# Side-chain swaps in a minibinder against a Sulfolobales methyltransferase family protein

The target was a methyltransferase family protein from Sulfolobales.

Target sequence: MHKHDFRDEFHARLLDPKRKSIEDPEKFIPELLSGNEVVVDMGCGPGYYCPVLEKYSSKLYCVDIDEKALSLAKGRATKDSTVFLNEPATNTSIPSGVVDVVVFSNSFHDMDRESTYKETIRLLKPCGKVIIVDWKKEPTPMGPPLEVRMSRQDYSTIFKDFEIVKEFEPGPYHFGLVMKRKC

Starting binder: SEEEDEAYKEELLDVNEKIDDYFAEVEAEIIASGDKKKLAKLLKLIEDVQKIQYKALKAFAKGNVPGKRKALGPGISLPQFKEQTVEKVKEILK

Structure prediction before any mutation:
């Protein structure tokens, strides 16, 4: 029998960050923001998007229910103005009508859809936007199981007060949508 | 305890990442070879593993799921889950 060296095998294959990278916000977020927007990263997790969103916004709110993840996200911030909220996406302390852009990166599919949609509407200014980055609803070698994934059509149906104004490809296993609130 | 749950969550995330990266590498190799039967077997394994990964992660995301980690099966450690997954991939590649 071959000597089983699982750790060495995975270690060699996993050491190349370029080969492991399947989603690089630096490659698409700058094209989607002007730098003057109030932005919310809804379900920010450990802050994978926080550095680039912070750089290209006038104000960033990072929202997540996982306190440990949020602590890591705080470590990635470089501006004192960035706000971290340990709150559910369905009900935040952010004032109504002050947000230009809400970002859902790999997060909306795990949230209560109706309540999160209502909170998103409350936050946004007239003509405000939502950016979606999520897993394609097709087999991929990584990501959540197919049964919990959302398609472009699912997002269009749920976000009934918005129109899709741009589609983009964040990486080989993801799709991106920019949706503008009908105004 | 909460410290034990956090340590397990960190190991779970690490194991899941390593499995995912391995799946992506093997998928690319099989696609390049043109072997559609192996690809179908791999995609089925990936879906089965993704259900287990997701169930395990959701146990912590919904707030403190006490006790042992049932998503992997009774008595299955995270290193064993990873090893078993690699063995199944190697069987597909034969």
């Amino acid at each position: 029998m071959h000597k089983h060296d699982f750790r060495d095998e995975f270690h060699a294959r996993l050491l190349d960050p370029k080969r492991k990278s399947i989603e690089d916000p630096e490659k698409f977020i700058p094209e989607l923001l002007s730098g003057n927007e109030v932005v919310v990263d809804m379900g920010c997790g450990p802050g994978y998007y926080c550095p680039v969103l912070e750089k290209y916004s006038s104000k960033l709110y990072c929202v997540d229910i996982d306190e440990k993840a949020l602590s890591l996200a705080k470590g990635r911030a470089t501006k004192d103005s960035t706000v971290f909220l340990n709150e559910p996406a369905t009900n935040t302390s952010i004032p109504s009508g002050v947000v230009d852009v809400v970002v859902f990166s790999n997060s909306f599919h795990d949230m209560d859809r109706e309540s999160t949609y209502k909170e998103t509407i409350r936050l946004l200014k007239p003509c405000g936007k939502v950016i979606i980055v999520d897993w394609k609803k097709e087999p991929t070698p990584m990501g959540p199981p197919l049964e919990v994934r959302m398609s472009r059509q699912d997002y269009s149906t749920i976000f009934k007060d918005f129109e899709i104004v741009k589609e983009f490809e964040p990486g080989p296993y993801h799709f991106g949508l920019v949706m503008k609130r009908k105004c | 305890s909460e410290e034990e749950d956090e340590a397990y969550k960190e190991e779970l995330l690490d194991v899941n990442e390593k499995i995912d990266d391995y799946f992506a590498e093997v998928e690319a190799e099989i696609i390049a070879s043109g072997d559609k039967k192996k690809l179908a077997k791999l995609l089925k394994l990936i879906e089965d593993v993704q259900k287990i990964q997701y169930k395990a992660l959701k146990a912590f995301a919904k707030g403190n799921v006490p006790g042992k980690r049932k998503a992997l099966g009774p008595g299955i450690s995270l290193p064993q889950f990873k090893e078993q997954t690699v063995e199944k991939v190697k069987e597909i590649l034969k």

All structures and outcomes here came from computation, and none from an assay.

## The edges of the target's proline-rich loop

Given D to W at position 20 and K to W at position 51, the binder was predicted to bind far worse. Its D20 had rested against target M142, and its K51 against target P145. The mutant could not be placed reliably, perhaps because one or both bulky rings crowded this loop, and the starting design remained the incumbent.

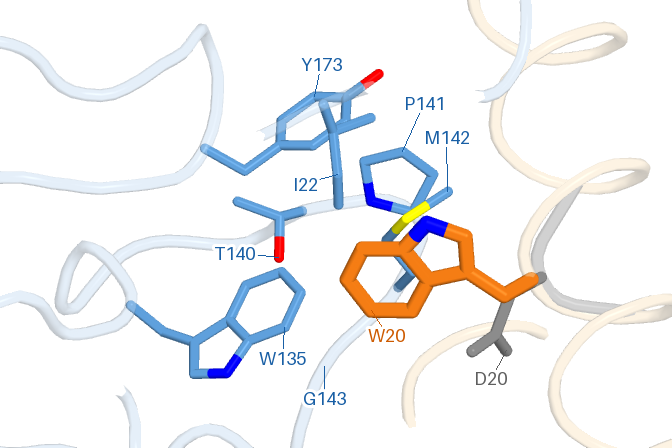
D to W at position 20, overlaid on the earlier pose near target M142, with the old side chain gray, the new one orange and target residues blue. Only one of the repeated predictions is pictured each time, with dashes for its possible hydrogen bonds; the description keeps to bonds found in a majority of the models.

Due to L to K at position 43 and F to A at position 60, the modelled interaction was reinforced. K43 kept leucine's contact with target P139, adding a hydrogen bond to its backbone and a salt bridge to target E138. A60 met target F6, whereas the larger phenylalanine had lacked a steady partner. The pose shifted, taking binder helix 1 away from target D66 and K68 and onto target E9 and R13. Both swaps were carried forward.

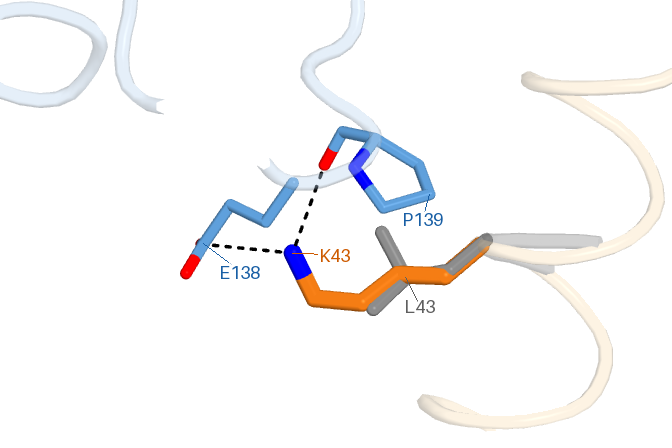
L to K at position 43 beside target E138 and P139, with the old binder overlaid on the new pose.

The form with E to D at position 6 and I to L at position 46 was predicted to grip far less tightly than the incumbent. Binder E6 had no consistent partner, while I46 lay against target P139, T140 and P141. That made altered branching at position 46 the likelier cause, although no dependable pose emerged.

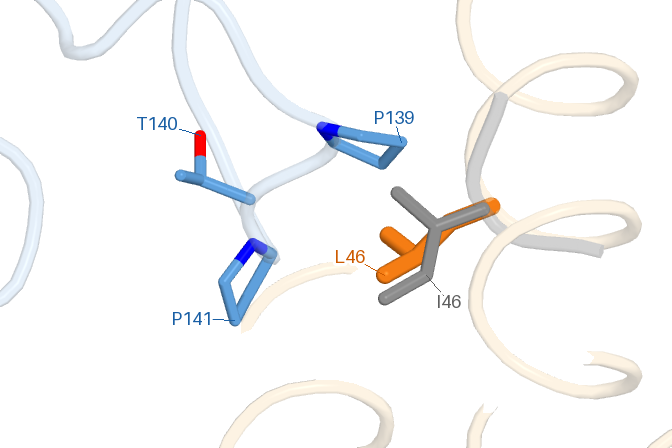
I to L at position 46 beside target P139, T140 and P141.

## The target's N-terminal helix and the surface around its P141

With L to D at position 13 and K to L at position 43, the binder was expected to bind about as well as the incumbent, which was retained. D13 gave up leucine's packing against target F6, E9, F10 and R13, and L43 lost lysine's polar bonds. In a shifted pose, binder E47 and Q50 gained hydrogen bonds to the backbone of target L146 and G143, possibly compensating.

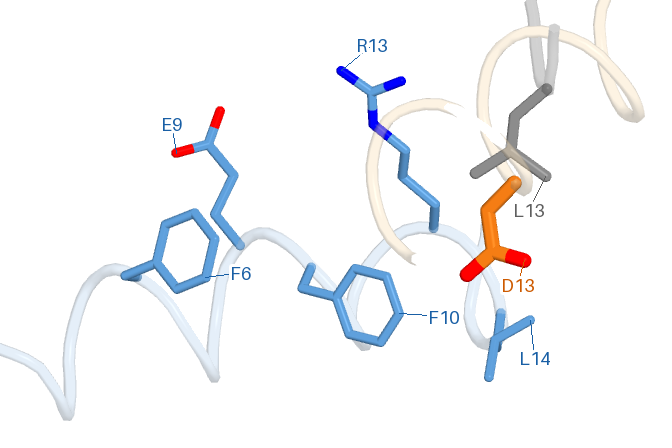
L to D at position 13 among target F6, E9, F10 and R13.

After I to L at position 46 and Q to S at position 50, the computed interaction was severely undermined. Binder Q50 had hydrogen-bonded to the backbone of target T140, which serine may be too short to reach. However, no reliable pose was found, and leucine at position 46 was again a suspect.

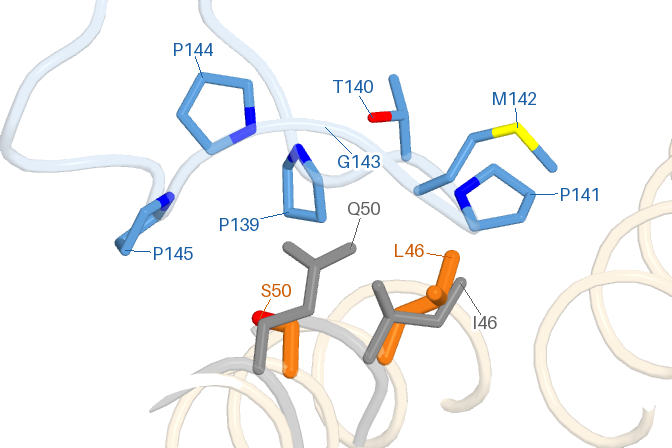
I to L at position 46 and Q to S at position 50 along target P139 to P145.

The mutant bearing A to Y at position 24 and I to L at position 46 had a far weaker predicted grip. Y24 extended alanine's contact with target P141 to I22, M142 and Y173, and L46 kept isoleucine's partners. Elsewhere, helix 1 gained some contacts but lost others, including the salt bridge from binder E17 to target R13. Poor results in all three L46 mutants implicated leucine without isolating it.

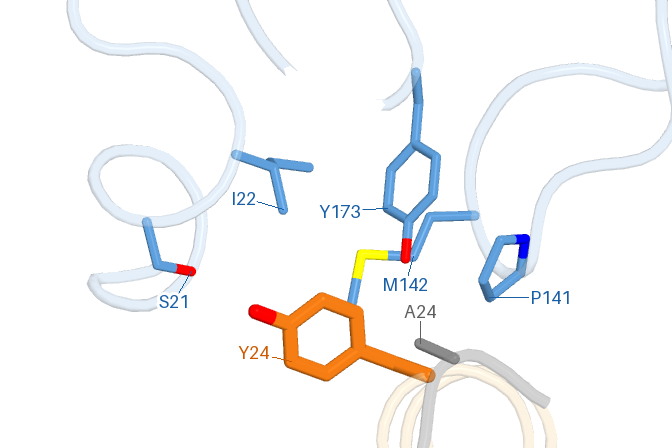
A to Y at position 24 near target I22, P141, M142 and Y173.

## Along binder helix 1

Given E to G at position 6 and F to M at position 23, the binder was predicted to bind far worse. The contacts did not explain this: position 6 still had no steady partner, and M23 touched target P141 as F23 had. Glycine may have destabilized the helix, or proline may have preferred an aromatic face.

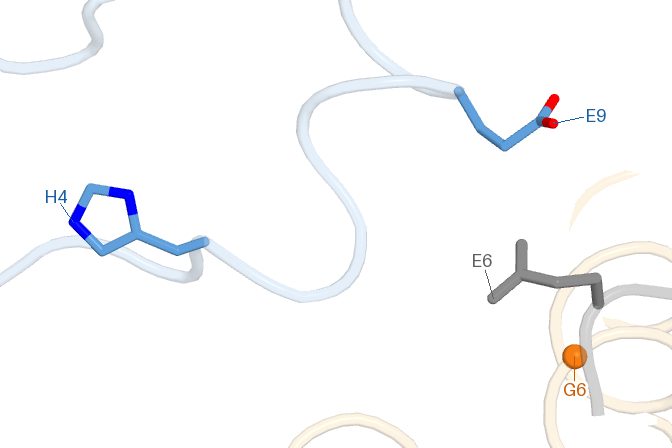
E to G at position 6 near target H4 and E9.

Due to K to E at position 9 and L to V at position 13, the modelled interaction was undermined. Binder position 9 still lay against target F6, while the shorter V13 kept target F6 and R13 but lost E9 and F10. Since an earlier mutant had tolerated losing all of that packing, the charge reversal may have mattered more.

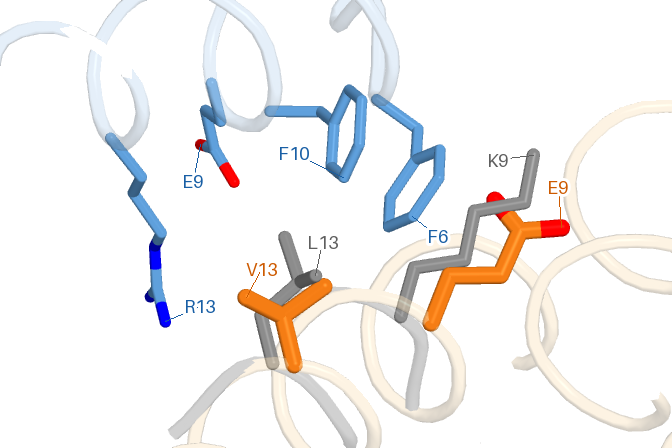
K to E at position 9 and L to V at position 13 facing target F6, E9, F10 and R13.

The form with L to Q at position 13 and Y to E at position 54 was computed to hold the target far less tightly, and had no trustworthy pose. Binder L13 had covered the target's N-terminal helix, and Y54 had leaned on target P145. Polar replacements probably suited these surfaces poorly, particularly a charge beside proline.

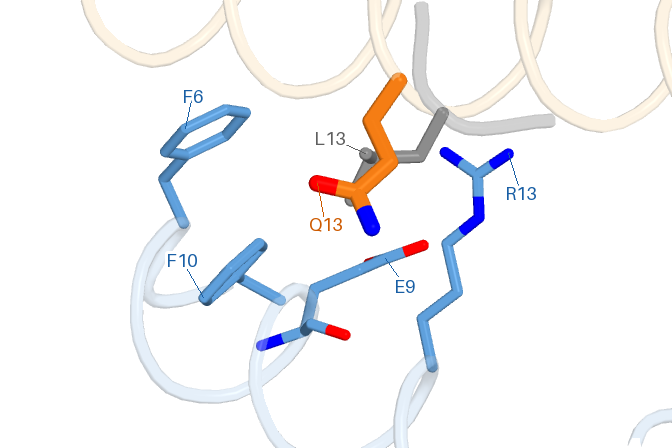
L to Q at position 13 beside target F6, E9, F10 and R13.

With F to N at position 23 and E to R at position 27, the binder was expected to bind much more weakly. Both original side chains had pressed against target P141, and the mutant found no convincing placement. Loss of the aromatic ring was again a plausible cause, though inseparable from the charge reversal.

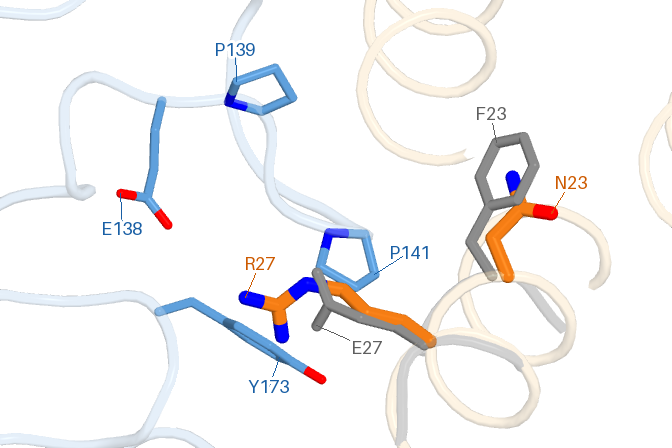
F to N at position 23 and E to R at position 27, overlaid on the earlier pose near target P141 and Y173.

Following K to E at position 9 and D to R at position 14, the predicted interaction was weakened. Contacts offered little explanation, as binder position 9 still met target F6 and position 14 still only grazed target R13. Repulsion between the arginines was possible, but both mutants with glutamate at position 9 had lost ground.

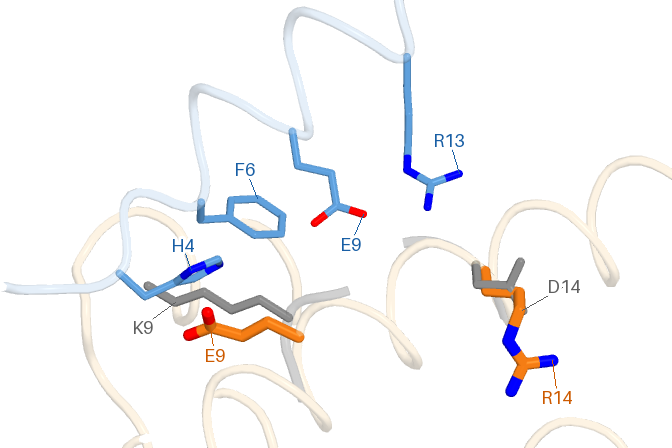
K to E at position 9 and D to R at position 14 near target F6 and R13.

## Binder helix 2 and the target's N-terminal segment

The mutant with I to M at position 46 and A to F at position 61 was predicted to grip far more tightly. Flexible, unbranched M46 retained target P139, T140 and P141. Where A61 had only brushed target F6, F61 nestled against F6, R7 and F10, and its backbone hydrogen-bonded to R7. Binder Q50 also gained a bond to the backbone of target P141. The aromatic packing seemed the likelier source of the gain, though neither swap was tested alone. This mutant became the incumbent.

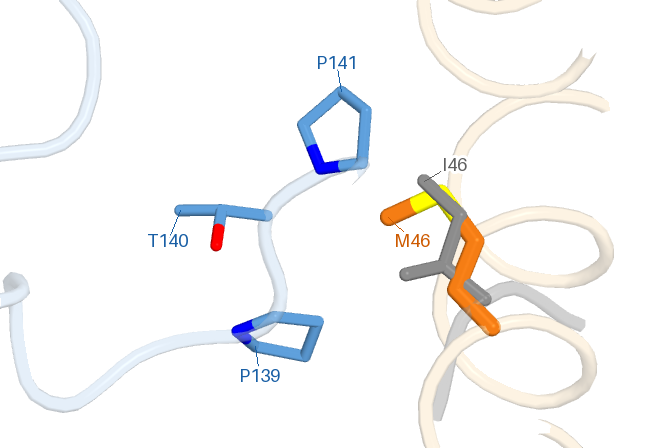
I to M at position 46 against target P139, T140 and P141.

Given E to I at position 10 and E to D at position 47, the binder was expected to bind better. Its E10 had skimmed target H4, D5, F6 and R13, whereas I10 settled against H4. The shorter D47 exchanged packing on target L146 for a hydrogen bond to its backbone. Binder D14 also formed a salt bridge with target R13, perhaps helped by removal of a neighbouring acid. Both swaps were kept.

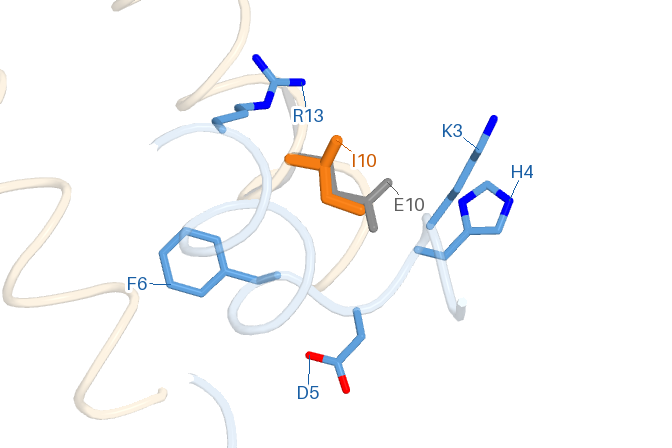
E to I at position 10 near target H4, D5, F6 and R13.

After E to H at position 6 and Y to L at position 54, the computed interaction was essentially undisturbed, and the incumbent stood. Binder H6 removed a like-charge pairing with target D5 and bonded to the backbone of target H4 instead of F6. L54 kept target P145 but lost P144 and V148, so gains and losses may have cancelled.

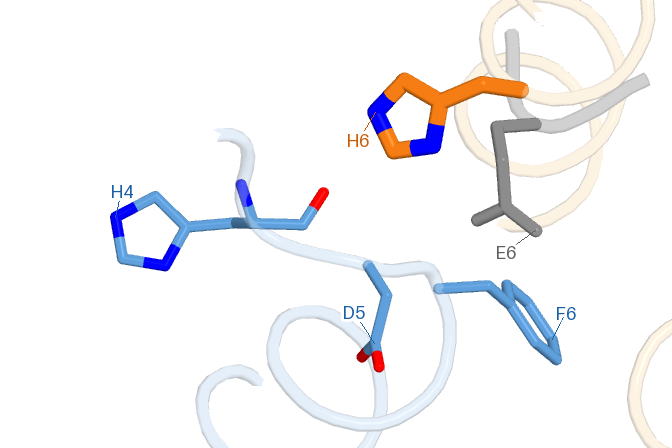
E to H at position 6 beside target H4, D5 and F6.

The form with Q to E at position 50 and Y to W at position 54 had a looser predicted grip. E50 turned glutamine's hydrogen bond with target R149 into a salt bridge but lost the bonds to the backbone of target T140 and P141, presumably because a carboxylate cannot donate them. W54 kept target P144 and P145 but lost V148.

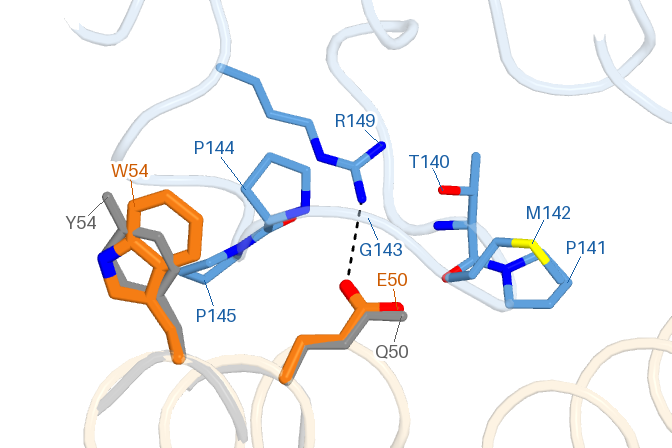
Q to E at position 50 and Y to W at position 54 near target T140, P141, P144, P145 and R149.

## The interface as a whole

The best design, predicted to bind far better than the start, carried the new residues I10, K43, M46, D47, A60 and F61.

Final binder: SEEEDEAYKIELLDVNEKIDDYFAEVEAEIIASGDKKKLAKLKKLMDDVQKIQYKALKAAFKGNVPGKRKALGPGISLPQFKEQTVEKVKEILK

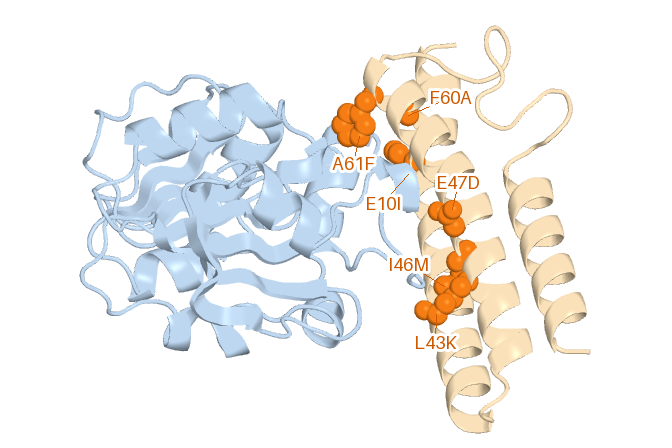
The final complex, with the target pale blue, the binder pale orange and side chains that differ from the start as orange spheres.

The predictions favored a binder spanning two target surfaces. Along the proline-rich loop, they favored nonpolar packing from binder F23, M46 and Y54 (or possibly L54), with K43, D47 and Q50 hydrogen-bonding to the target's backbone. At the target's N-terminal segment, they favored an aromatic residue at binder position 61, a small one at 60, aliphatic ones at 10 and, less strictly, 13, and acids at 14 and 17 facing target R13.

They disfavored binders with leucine at 46, serine or glutamate at 50, glutamate at 9 or 54, tryptophans at 20 and 51, or no ring at 23. Because every swap came with a partner, each of these preferences remained an inference.